Scientist: The target is the chi subunit of DNA polymerase III from Alphaproteobacteria, part of the bacterial replication machinery. Its sequence is MSLEQAAFYHLQKTGVLDSLPALVDKIYGLGLRTFIFHQDRGFLQELDRVLWTYTPLSFIPHGVLGSDSPEKLSFSPVWLSNDLSKSDDFDVLVALSPYPVEEISEKIKRVVDMFDGTLETDVQQARDRWQAFSKNKTPCVYWTQSLEGKWEKTFERKAS

The starting design, an 86-residue minibinder, is MKYTKKQLKLIEELLEEILNSEEFKNLEKNAKLEAMTVIKSYFRAKESGIFEIFGYELFKELKKLNSKEEVKEYLKKKIEELKKEQ

Where does it sit?

Colleague: Its third and fourth helices cover a target loop carrying T55, P56, L57, S58, F59 and P61, flanked by the target's helical residues Y28, W52, E71, K72 and F75. All the structures and outcomes we discuss are computed, not measured.

Scientist: Each mutant is compared with the parent sequence, the best design so far. What does K40V do?

Colleague: Binder K40, in helix 3, hydrogen bonds to the backbone of target W52, T55 and S58 and lies against W52, P56 and F59. The mutant is a far poorer predicted binder. It has no reliable placement on the target, probably because valine is short and lacks an amine to donate those bonds.

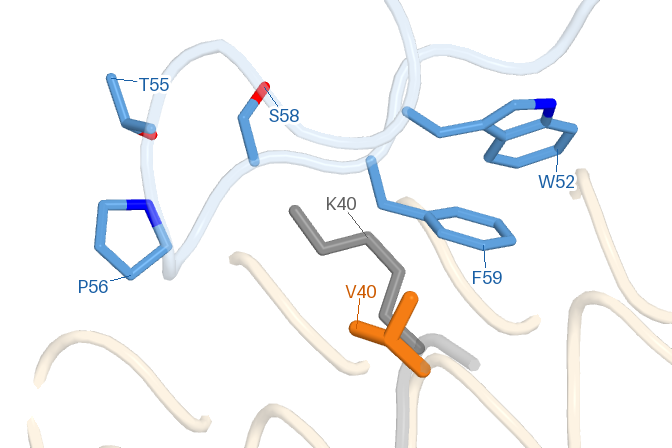
Binder K40V beside target W52, T55, P56, S58 and F59, with the old side chain gray, the new one orange and target residues blue. In every panel, a dashed line is a polar contact in that particular model; some don't hold up in repeat predictions, and the text doesn't count them.

Scientist: And K32Q, also in helix 3?

Colleague: Binder K32 only grazes target L57. The mutation is expected to reduce affinity. Glutamine grazes L57 too, and binder E52 gains contact with target W52, so the contacts don't explain the loss.

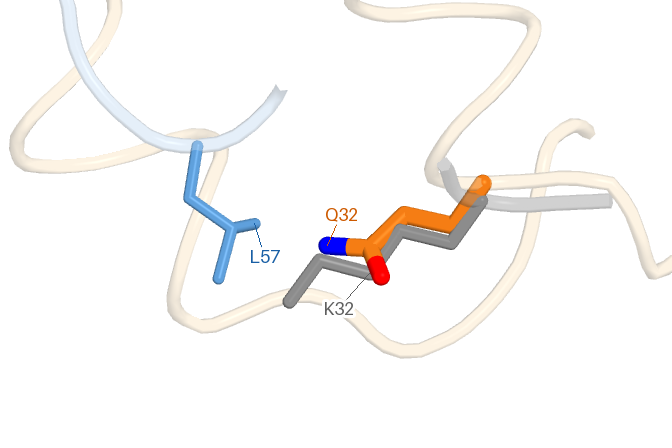
Binder K32Q beside target L57.

Scientist: What about K40F with K63V?

Colleague: Binder K40 holds the target loop's backbone, while K63, in helix 4, rests on target L57. The pair is predicted to destabilize the complex severely. No dependable binding pose emerges. Phenylalanine cannot replace the amine's bonds, which may be explanation enough, but K63V's share is unknown.

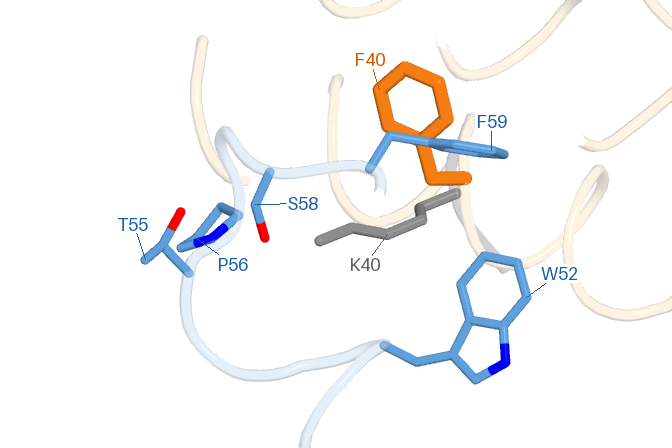
Binder K40F, overlaid on the parent's pose, beside target W52, T55, P56, S58 and F59.

Scientist: How does Y56K fare?

Colleague: Binder Y56, in helix 4, lies against target Y28 and P61. The mutant is about level with the parent by the score, so it isn't kept. Lysine retains Y28 but loses P61, and binder S48 loses its hydrogen bond to target E71. The tyrosine ring seems dispensable.

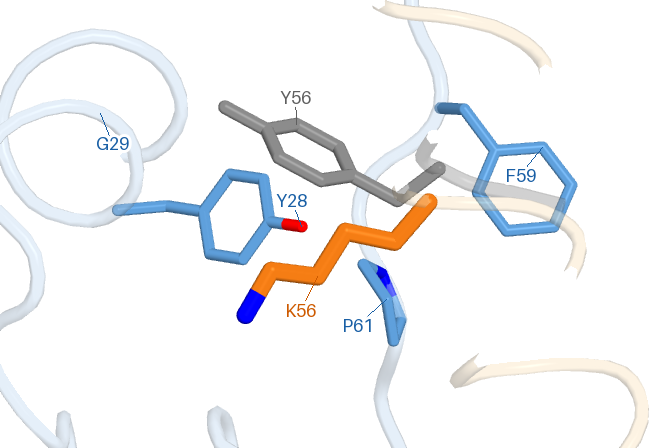
Binder Y56K beside target Y28, G29, F59 and P61.

Scientist: What happens with K40I?

Colleague: This replaces the binder lysine that bonds to the backbone of target W52, T55 and S58. Expected affinity falls sharply. The prediction cannot place the mutant with confidence, suggesting that a hydrocarbon larger than valine is still no substitute for a charged donor.

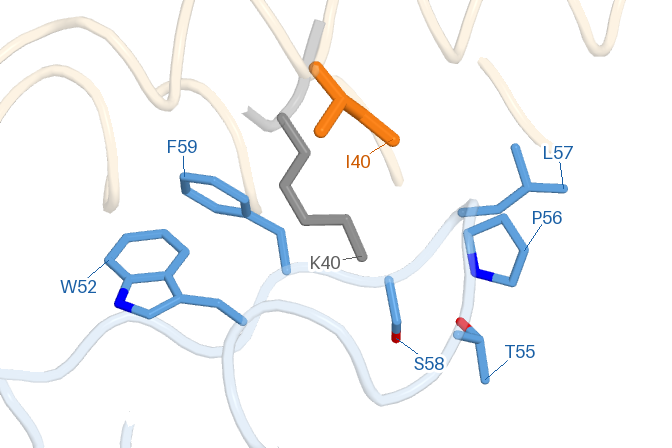
Binder K40I beside target W52, T55, P56, L57, S58 and F59.

Scientist: And F43M?

Colleague: Binder F43, in helix 3, leans on target F59. Predicted stability is essentially unchanged, and the parent stays. Methionine also reaches F59, though binder S48 loses target E71 and binder K63 loses target L57. A flexible nonpolar chain apparently serves about as well as a ring.

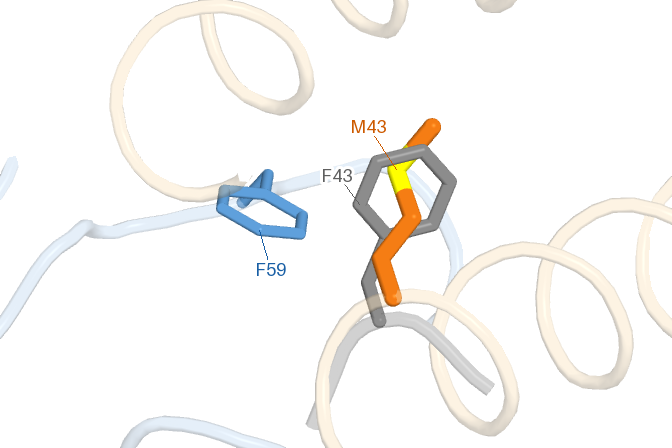
Binder F43M beside target F59.

Scientist: What does K46H do?

Colleague: Binder K46, at the end of helix 3, just brushes target K72. The mutant is neither a better nor a poorer predicted binder, and is set aside. Histidine makes no lasting contact, while binder E52 picks up target W52. The position is probably too peripheral to matter much.

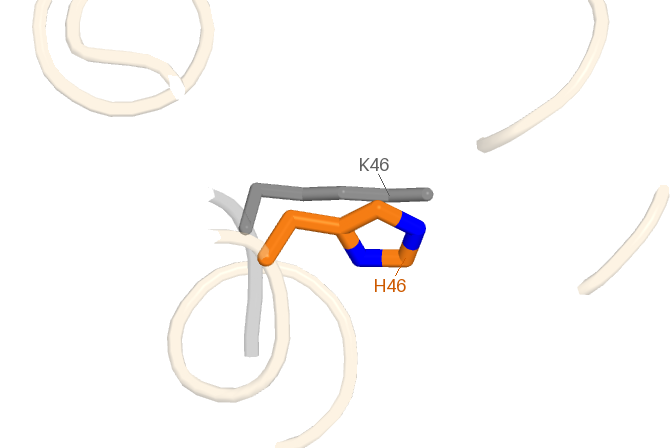
Binder K46H, with no target residue close enough to be drawn.

Scientist: What about Y56H with K63R?

Colleague: Binder Y56 contacts target Y28 and P61, and binder K63 contacts target L57. Together the mutations are expected to enhance affinity, and this becomes the parent sequence. Both new residues keep those contacts. H56 adds hydrogen bonds to target Y28 and the F59 backbone, and R63 adds one to the L57 backbone. Binder E52 also meets target W52. The added bonds plausibly help, but neither mutation can be credited alone.

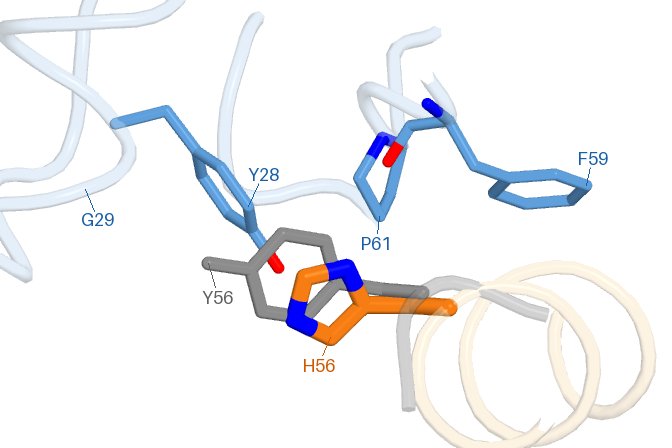
Binder Y56H beside target Y28, G29, F59 and P61.

Scientist: And K40R with F59L?

Colleague: In this parent, binder K40 bonds to the backbone of target W52, T55, P56 and S58. The binder's F59, in helix 4, meets the target's own F59. The mutant is far inferior by the score. Arginine keeps three of those backbone partners but loses W52 entirely, and leucine still touches target F59. Binder E52 and H56 gain contact with that ring as F43 loses it, while binder L33 loses target P56 and S48 loses target E71. Arginine's broad tip may fit badly, or leucine may be too small; the two effects can't be separated.

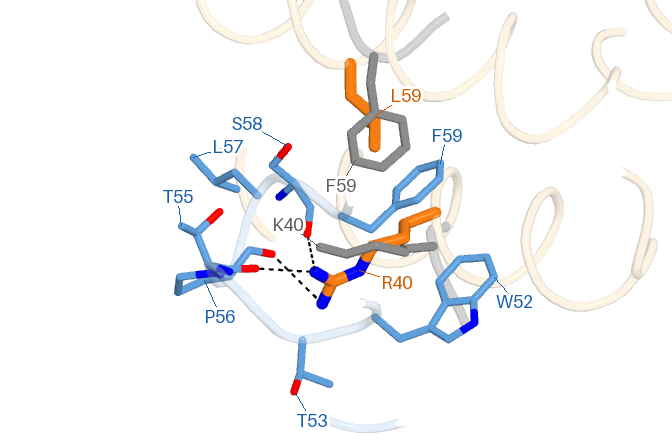
Binder K40R and F59L beside target W52, T53, T55, P56, L57, S58 and F59.

Scientist: What does F59W do by itself?

Colleague: The binder's phenylalanine touches only target F59. The mutation is predicted to stabilize the complex, so it joins the parent sequence. Tryptophan spreads across target L57, S58 and F59 and hydrogen bonds to the backbone of P56 and S58. Binder M36 gains target P56, and E52 trades target W52 for a bond to S76, while binder M1 and S48 lose target F75 and E71, respectively. The indole probably suits this loop because it offers both a broad face and an NH donor.

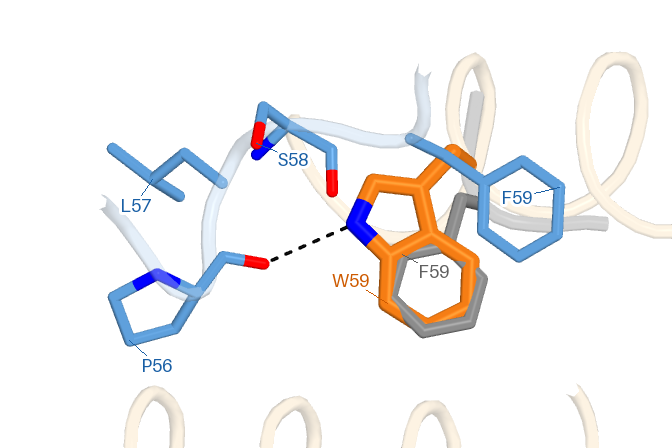
Binder F59W beside target P56, L57, S58 and F59.

Scientist: How about G49Y with G55I?

Colleague: Both are binder glycines in helix 4. G49 skims target E71, K72 and F75, and G55 skims target F59. This is a much poorer predicted binder. The new side chains press against those same residues, and binder H56 gains target F59. However, binder K40 and F43 lose that ring, and binder E52 loses target P61. Added bulk at one or both positions may displace more useful contacts.

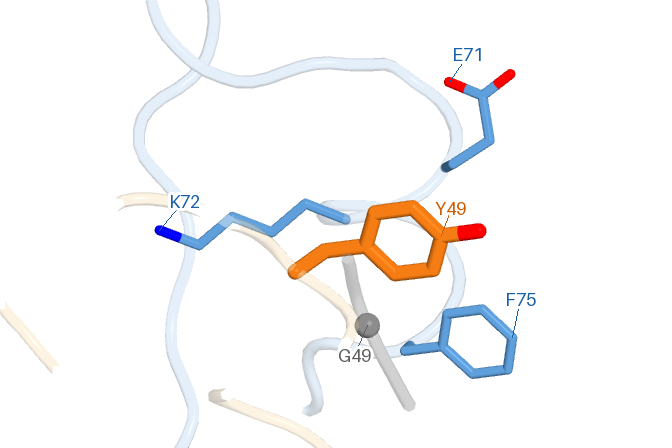
Binder G49Y beside target E71, K72 and F75.

Scientist: And M36V with E47W?

Colleague: Binder M36, in helix 3, covers target P56 and L57. E47, in the following loop, has only glancing contact with target S69, E71 and K72. The pair is predicted to destabilize the complex. Valine keeps methionine's partners, and tryptophan settles against target F59, P61 and K72. Binder K40 gains bonds to target P56 and S58 but loses F59, while binder E52 reaches target P77 and loses its salt bridge to K72. Tryptophan may be crowding out that bridge, though valine could contribute to the loss.

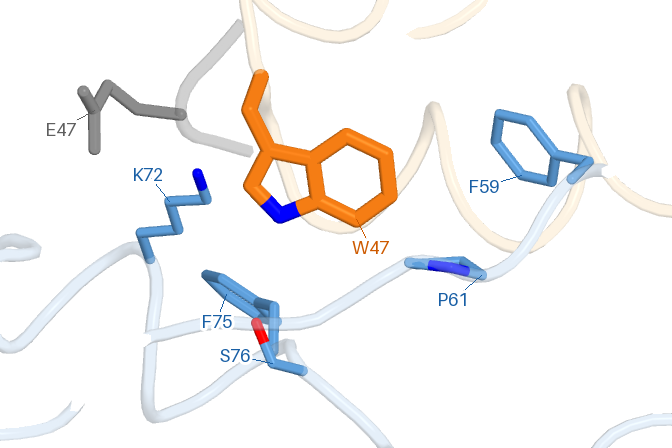
Binder E47W, with the old binder overlaid on the new pose, beside target F59, P61, K72, F75 and S76.

Scientist: What happens with E52D?

Colleague: Binder E52, in helix 4, lies against target P61 and K72, forms a salt bridge with K72 and hydrogen bonds to S76. The mutant is superior by the score and becomes the parent sequence. Aspartate keeps P61 and the salt bridge, giving up the S76 bond and the close packing with K72. Binder S48 regains its bond to target E71. The shorter acid may hold the charge pair while letting the neighboring binder loop settle.

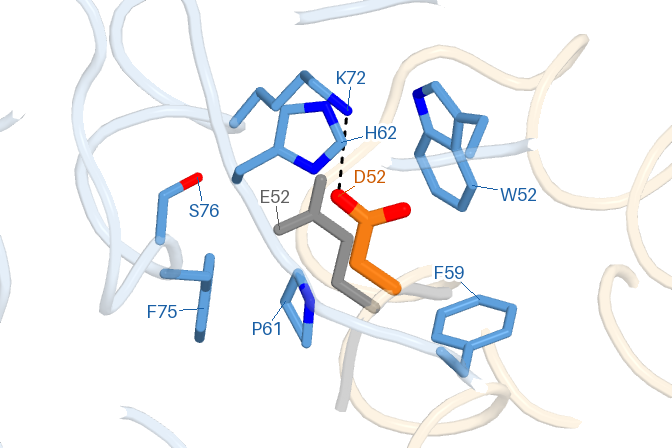
Binder E52D beside target W52, F59, P61, H62, K72, F75 and S76.

Scientist: And I50V?

Colleague: Binder I50, in helix 4, touches target F75 and bonds through its backbone to target E71. Expected affinity hardly moves, so isoleucine stays. Valine preserves both interactions, suggesting that the extra carbon adds little.

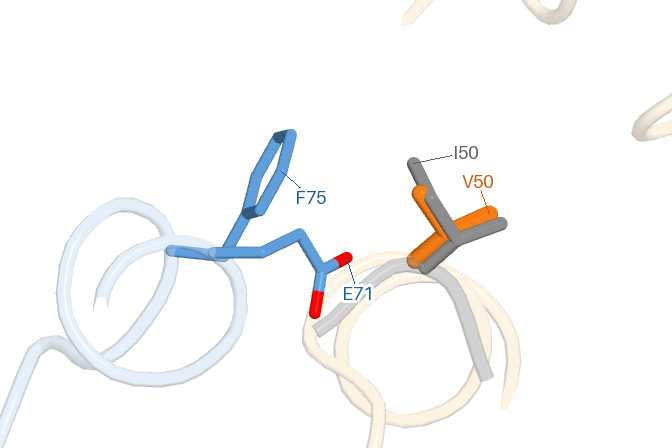
Binder I50V beside target E71 and F75.

Scientist: What about D52I?

Colleague: Binder D52 sits against target P61 and pairs with target K72. The mutation is expected to reduce affinity and isn't kept. Isoleucine touches both but cannot form a salt bridge, and binder S48 loses its bond to target E71. Nonpolar contact seems an inadequate replacement for the charge.

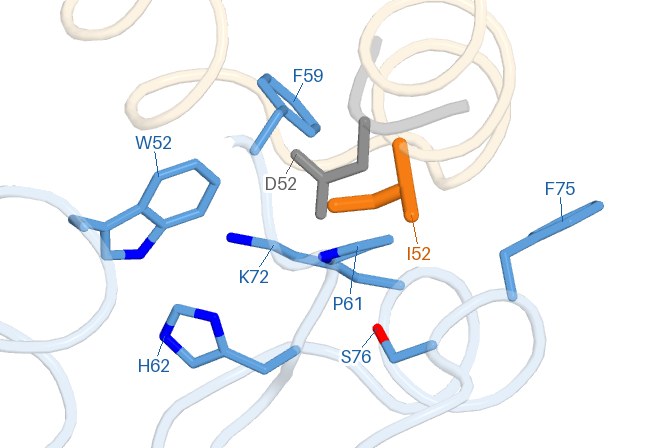
Binder D52I beside target W52, F59, P61, H62, K72, F75 and S76.

Scientist: Which design comes out best overall?

Colleague: The one carrying E52D, Y56H, F59W and K63R. It is a far better predicted binder than the start, with a confidently modelled interface. Its sequence is MKYTKKQLKLIEELLEEILNSEEFKNLEKNAKLEAMTVIKSYFRAKESGIFDIFGHELWKELRKLNSKEEVKEYLKKKIEELKKEQ

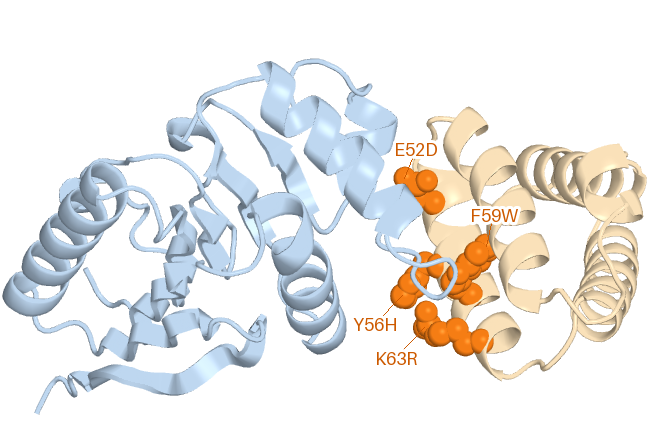
The whole final complex, with the target pale blue, the binder pale orange and side chains that differ from the start as orange spheres.

Scientist: So what does this target want from a binder?

Colleague: The predictions favor side chains that donate hydrogen bonds to the backbone of the target's T55 to F59 loop while lying against it. That means lysine at binder position 40 and tryptophan at 59, supported by histidine at 56 and arginine at 63, which are only assessed together. They also favor a short acid at binder position 52, facing target K72. Nonpolar binder residues complete the interface: L33 and M36 over target P56 and L57, phenylalanine or methionine at 43 against target F59, and isoleucine or valine at 50 against target F75.

Above all, they argue against nonpolar replacements for binder K40. They also disfavor isoleucine at 52, glutamine at 32, and the pairs K40R with F59L and M36V with E47W. Finally, they discourage filling both binder glycines, 49 and 55, with bulky side chains, whose new contacts appear to come at the expense of existing ones.